# Nanobody variants against the HicA toxin

The target is the HicA toxin of a Weeksellaceae toxin-antitoxin system.

Target sequence: MMMKYNDLEISRLIDRLEKLGIVVTDIKSSGFGNMLNFEMTYQLPNNDTSLIINFRRFDIQDIYLHFKQIIKEKV

Starting nanobody, numbered sequentially along the chain: EVQVVESGGGLVQPGGSLRLSCAASGFTFTFSTNLIAWYRQAPGNQHERVAIISQGGDAIYPDSVKGRFTISRDNAKNTGYLQMNSLKSEDTAVYYCARILFVDLGINRYEYWGQGTQVTVSS

Computed backbone of the complex, before any changes:
Amino acid sequence: MMMKYNDLEISRLIDRLEKLGIVVTDIKSSGFGNMLNFEMTYQLPNNDTSLIINFRRFDIQDIYLHFKQIIKEKV
Amino acid sequence: EVQVVESGGGLVQPGGSLRLSCAASGFTFTFSTNLIAWYRQAPGNQHERVAIISQGGDAIYPDSVKGRFTISRDNAKNTGYLQMNSLKSEDTAVYYCARILFVDLGINRYEYWGQGTQVTVSS
């Protein structure tokens, strides 16, 4: 079942992570404006252990590059 | 202790080139991801990220420097580089290297910043 996305930048991040094989099972936001933070629950490919990462909206590119690197090294 | 040190700044004429270096040491913990980023700040402005590169070599640039700046890294030397070509007066700023580390498969994210190196593009 697909998660509901309230933010275009977050929706784009989730789409990019799914293309890497990462399963995003939940995402919660807190704060507002410049203080908007996210808690994302995810699973790495072929692993049903749930992991959690916290990041700010400003960190979105860092998050993508981080996961791209993790997936690259796991292959 | 972690140290991040920039070098390679200076005075250059418009159209010229400079190569900045970002050396780092003192990482005594295991990290899952080590991103290297270059930021710049001109007086009175907020800092702007001009390049970021993953450990595997994937890089991202804003339009303001795309095609003129190239970030690279030598993982064996724990050193990052920013090659700046076709420099313009608008590129005048203090340039900072940042290391963005993810530990424990991304649960913890840390930033370490250098003190900056001045780049001045003037006739």

Every structure and binding effect described here is computed, and none is measured.

## Serine in place of Arg109

What does serine in place of the binder's Arg109 do? It is predicted to diminish binding. This CDR3 arginine forms salt bridges with target Asp59 and Asp62, despite lying near target Arg56. The variant has no reliable pose, but a short, neutral serine presumably cannot satisfy that acidic patch.

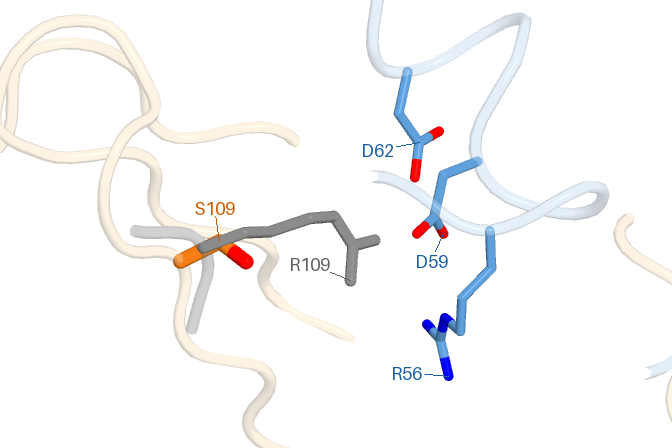
Serine in place of Arg109 near target Arg56, Asp59 and Asp62, with the old side chain gray, the new one orange and target residues blue. Each close-up shows one of several predicted models, with close polar atoms joined by dashes; the text goes by what most predictions agree on, which may be fewer bonds.

## Asparagine in place of Phe102

How does asparagine in place of Phe102, also in CDR3, fare? It comes out behind in the prediction. The ring rests against target Asp62, Ile63 and His66. A smaller polar group probably covers that surface less well, though the new pose is uncertain.

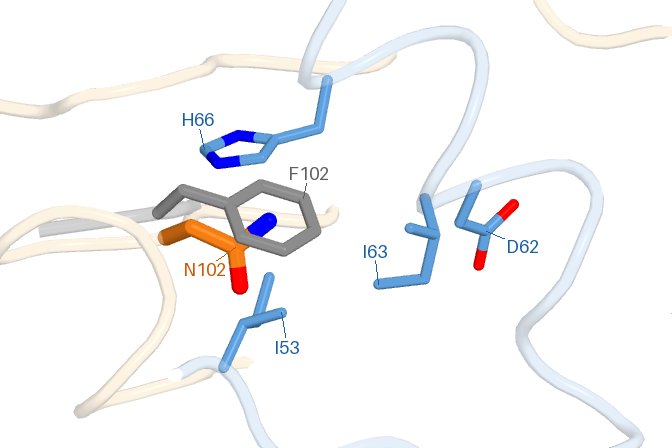
Asparagine in place of Phe102, with target Asp62, Ile63 and His66.

## Proline in place of Ile60

What about proline in place of Ile60 in CDR2? Predicted binding is improved, and this variant becomes the parent sequence, the base for further replacements. Both residues lie against target Gln61 and Leu65, so the contacts do not explain the gain.

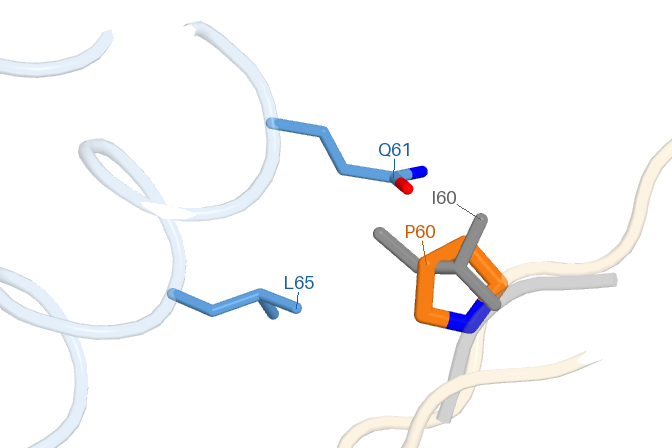
Proline in place of Ile60, with target Gln61 and Leu65.

## Thr54, Leu55, Ile60 and Gly105

What follows from threonine, leucine, isoleucine and glycine in place of Ser54, Gln55, Pro60 and Leu105, respectively? Predicted binding is greatly reduced. In the parent sequence, Ser54 and Gln55 only graze target Gln69, while Leu105 in CDR3 meets target Ile70 and makes backbone hydrogen bonds to target Tyr42 and His66. Losing leucine may matter, but this round isolates nothing and yields no dependable pose.

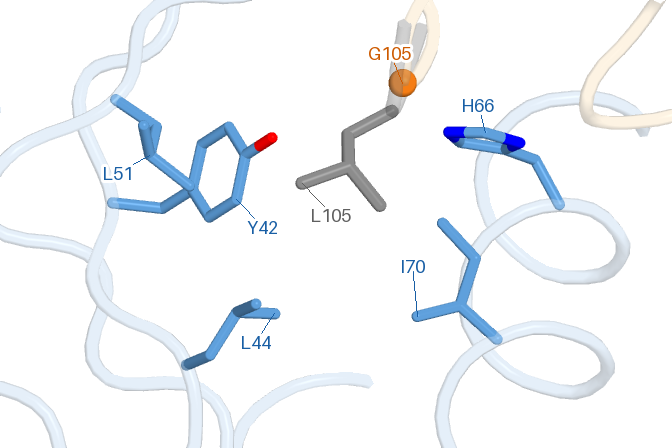
Glycine in place of Leu105, with target Tyr42, His66 and Ile70.

## Asparagine in place of Ser54

And asparagine in place of Ser54 alone? It is predicted to boost binding greatly and joins the parent sequence. Where serine hardly reaches target Gln69, asparagine packs against it and hydrogen-bonds to the backbone of target Leu65. Its CDR2 neighbour Gln55 also gains packing and a backbone hydrogen bond with target Gln69. The longer amide seems to span a gap to the helix.

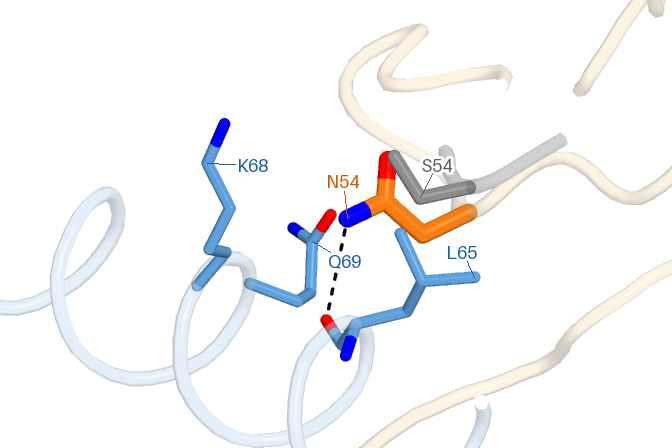
Asparagine in place of Ser54, with target Leu65, Lys68 and Gln69.

## Thr59, Ile60, Gly105 and Tyr106

Where do threonine, isoleucine, glycine and tyrosine in place of Ala59, Pro60, Leu105 and Gly106 leave us? Far behind in the prediction. Leu105's contacts with target His66 and Ile70 disappear, and the new CDR3 residues merely brush the target strand at Leu51 and Ile52. Binder Thr33 and Gly56 also lose contacts with target Gln69, suggesting a wider loosening.

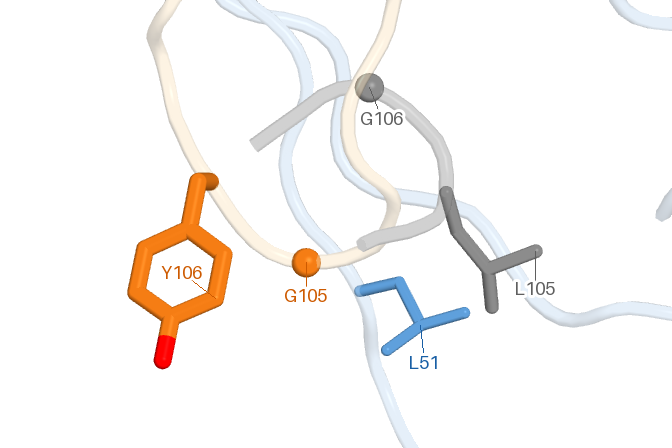
Glycine and tyrosine in place of Leu105 and Gly106 near target Leu51, with the old binder laid onto the new pose.

## Pro31, Thr32, Asn55 and Tyr102

What happens with proline, threonine, asparagine and tyrosine in place of Phe31, Ser32, Gln55 and Phe102? The result is a better predicted binder, and all four enter the parent sequence. In CDR1, Thr32 settles against target His66 and Ile70, whereas serine makes only glancing contacts. Position 31 still has no steady partner, and Asn55 and Tyr102 keep their predecessors' contacts. Threonine's extra methyl may help, but no single replacement can take the credit.

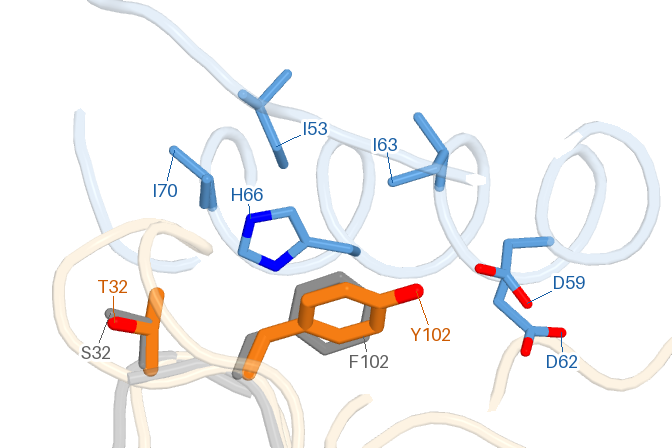
Tyrosine and threonine in place of Phe102 and Ser32, with target Asp62, Ile63, His66 and Ile70.

## Glutamine in place of Asn55

What if glutamine returns in place of Asn55? Predicted binding falls sharply, and the pose becomes uncertain. Asn55 packs against target Gln69 and makes a backbone hydrogen bond to it. Glutamine does the same in the previous parent sequence, so the cost of its extra length apparently depends on the other residues present.

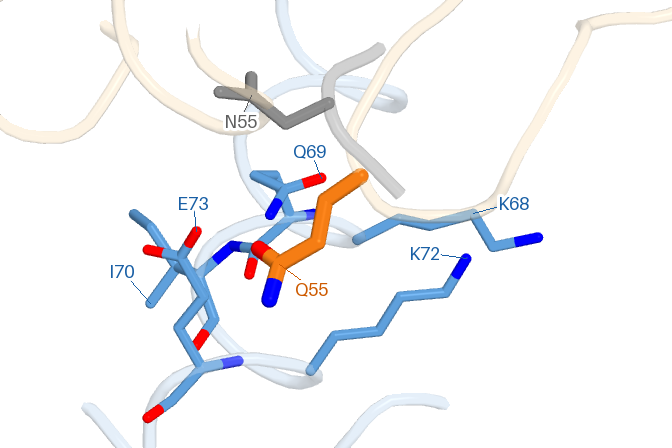
Glutamine in place of Asn55, laid onto the earlier pose near target Gln69, Lys72 and Glu73.

## Val100, Arg105, Pro106 and Leu107

How does CDR3 take valine, arginine, proline and leucine in place of Ile100, Leu105, Gly106 and Ile107? This is a much poorer predicted binder, with no trustworthy pose. Of the original residues, only Leu105 makes substantial contact. A charge beside target Ile70 or a proline-stiffened loop could each be responsible.

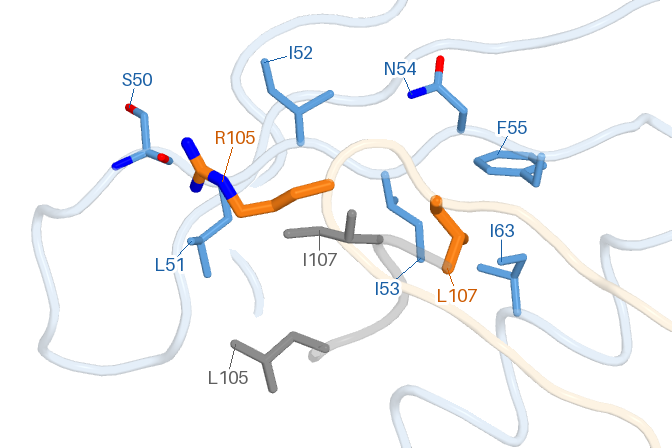
Arginine and leucine in place of Leu105 and Ile107, laid onto the earlier pose near target Leu51, Ile52 and Ile53.

## Glycine in place of Leu105

What does glycine in place of Leu105 do by itself? It is predicted to diminish binding greatly, and the variant cannot be placed reliably. Glycine offers no side chain to target Ile70, and its flexibility may unsettle the backbone hydrogen bond to target His66. This replacement could suffice to explain the earlier losses that include it.

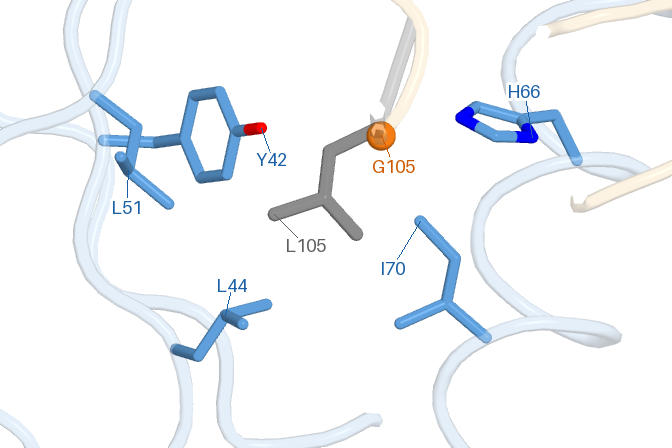
Glycine in place of Leu105, with target Tyr42, Leu51, His66 and Ile70.

## Arg58, Lys102, Leu106 and Gly111

What comes of arginine, lysine, leucine and glycine in place of Asp58, Tyr102, Gly106 and Glu111? Predicted binding is much reduced. In the parent sequence, Asp58 forms salt bridges with target Lys68 and Lys72, and Glu111 with target Arg56. No clear pose emerges, but reversing one charge, deleting another and removing the ring are all plausible costs.

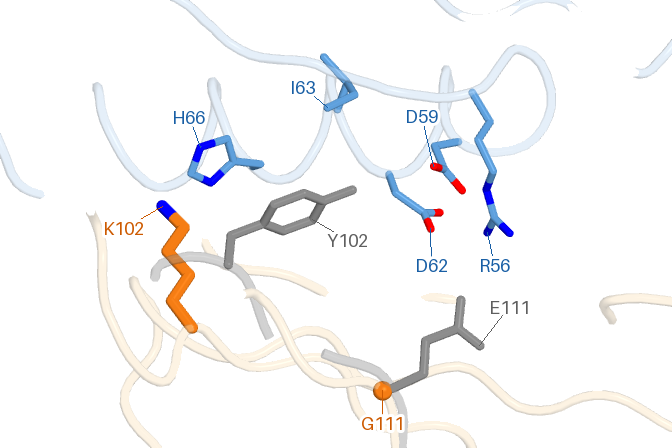
Lysine and glycine in place of Tyr102 and Glu111, laid onto the earlier pose near target Arg56, Asp62 and His66.

## Arg32, Ser33, Ile60 and Tyr106

How do arginine, serine, isoleucine and tyrosine in place of Thr32, Thr33, Pro60 and Gly106 compare? They come out far behind in the prediction. Arg32 trades packing against target His66 and Ile70 for a salt bridge with target Glu73. Ser33 lets go of target Gln69, while Tyr106 reaches target Leu51. Backbone hydrogen bonds from Gly56 to target Lys72 and Leu105 to target His66 vanish, and the new contacts apparently cannot compensate.

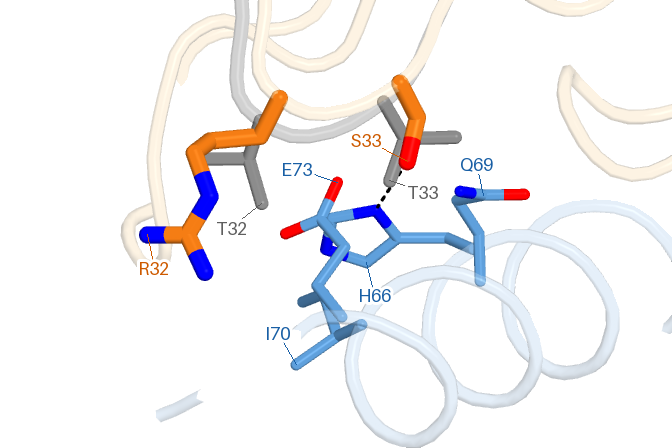
Arginine and serine in place of Thr32 and Thr33, with target His66, Gln69, Ile70 and Glu73.

## Arg32, Ser33, Phe102 and Gly105

And arginine, serine, phenylalanine and glycine in place of Thr32, Thr33, Tyr102 and Leu105? Predicted binding drops steeply. Arg32 and Phe102 preserve their predecessors' packing and even add contacts. However, Gly105 has no steady partner, and Gly56 loses its backbone hydrogen bonds to target Gln69 and Lys72. Since Gly105 is costly alone, the other replacements cannot be judged here.

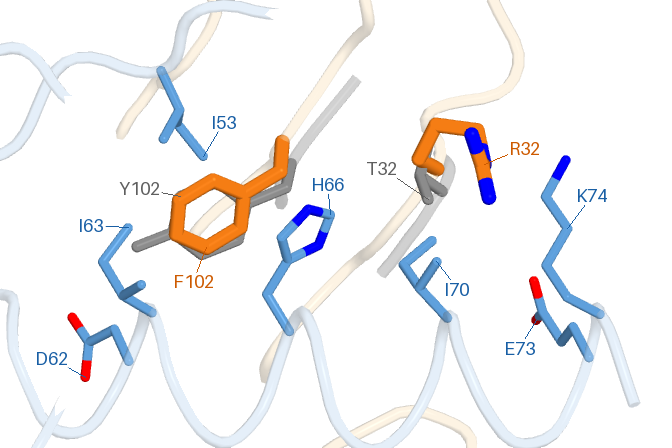
Phenylalanine and arginine in place of Tyr102 and Thr32, with target Ile53, Ile63, His66 and Ile70.

## Tyr35, Ala56, Ile102 and His109

What is the effect of tyrosine, alanine, isoleucine and histidine in place of Leu35, Gly56, Tyr102 and Arg109? They make a far poorer predicted binder whose pose is unresolved. Leu35, Tyr102 and Arg109 all meet target Asp62, so its packing and charge pairing probably suffer together. Alanine might also strain the CDR2 backbone where it bonds to the target.

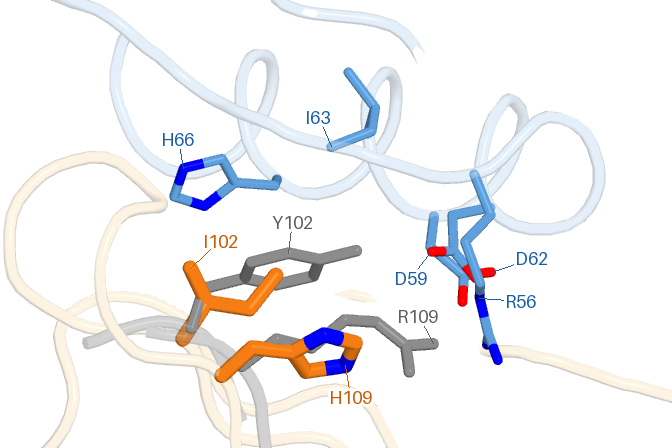
Histidine and isoleucine in place of Arg109 and Tyr102, laid onto the earlier pose near target Asp59, Asp62 and His66.

## Isoleucine in place of Pro60

What if isoleucine returns in place of Pro60? Predicted binding is essentially unchanged, and the parent sequence keeps proline. Here proline touches target Leu65, while isoleucine also reaches target Gln61. Proline's earlier advantage seems to depend on the surrounding sequence.

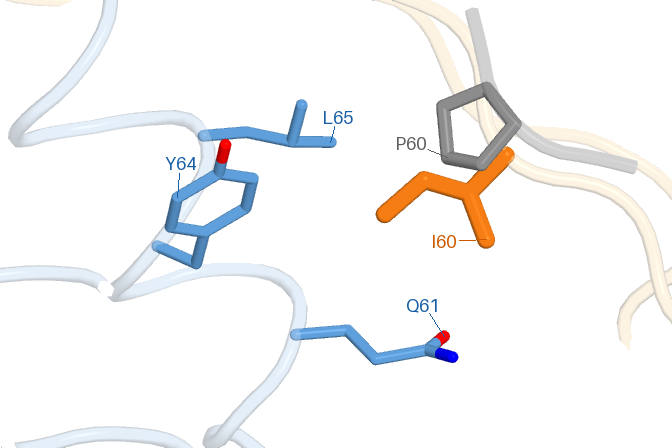
Isoleucine in place of Pro60, with target Gln61, Tyr64 and Leu65.

## Asparagine in place of Thr33

How does CDR1 respond to asparagine in place of Thr33? Predicted binding is greatly reduced. Asparagine still lies against target His66 and Gln69 but lacks threonine's hydrogen bond to that histidine. Binder Asn55 also loses its backbone bond to target Gln69, although Leu35 gains contact with target Leu65. A precisely placed hydroxyl appears to matter more than polarity alone.

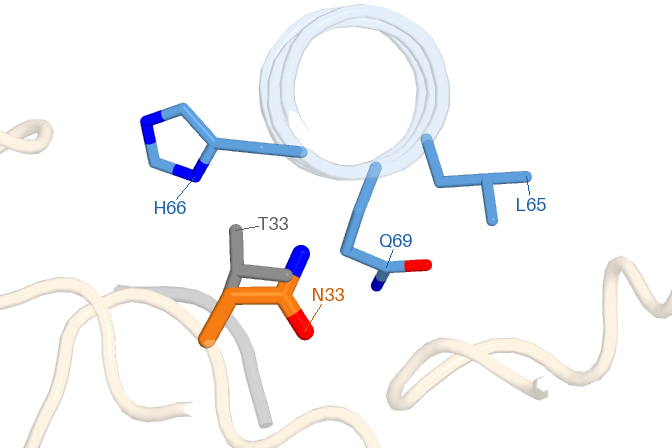
Asparagine in place of Thr33, with target Leu65, His66 and Gln69.

## Leu54, Gln58, Leu100 and Leu106

What about leucine in place of each of Asn54, Ile100 and Gly106, with glutamine in place of Asp58? The combination is predicted to diminish binding greatly and gives no convincing pose. Leucine cannot reproduce Asn54's side-chain hydrogen bond to target Leu65, and glutamine cannot form salt bridges with target Lys68 and Lys72. Either loss could contribute.

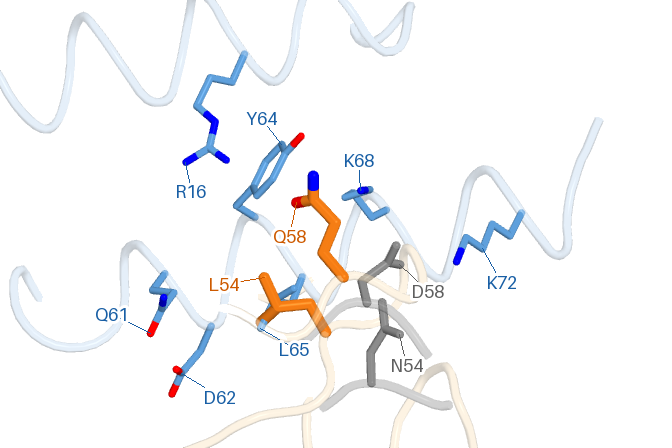
Glutamine and leucine in place of Asp58 and Asn54, laid onto the earlier pose near target Leu65, Lys68 and Lys72.

## What the predictions favor

The best design carries Pro31, Thr32, Asn54, Asn55, Pro60 and Tyr102. It is a far better predicted binder than the start, with a confidently modelled interface.

Its sequence: EVQVVESGGGLVQPGGSLRLSCAASGFTFTPTTNLIAWYRQAPGNQHERVAIINNGGDAPYPDSVKGRFTISRDNAKNTGYLQMNSLKSEDTAVYYCARILYVDLGINRYEYWGQGTQVTVSS

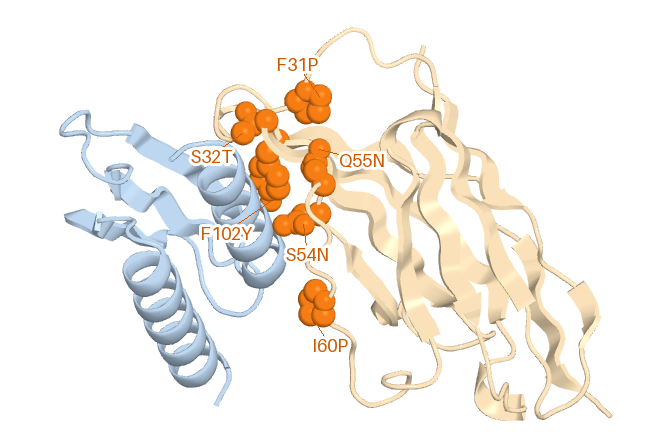
The whole final complex, with the target pale blue, the binder pale orange and side chains that differ from the start as orange spheres.

The predictions favor a binder that follows the target helix from Asp59 to Lys72. Single replacements give the clearest support to a hydroxyl at binder position 33 for target His66, asparagine at 54 for the backbone of target Leu65, and, in this sequence, the shorter amide at 55 beside target Gln69. They also support an aromatic ring at 102, leucine at 105 against target Ile70, and arginine at 109 for target Asp59 and Asp62.

Contacts and combined replacements argue more tentatively for keeping the binder's Thr32 and Gly56, acidic Asp58 and Glu111 opposite the target's basic residues, and framework Arg49 beside target Gln61 and Asp62. Binder position 60 accepts proline or isoleucine. The predictions disfavor stripping away CDR3's contacting side chains, breaking charge pairs, and gaining peripheral contacts at the expense of hydrogen bonds along the helix.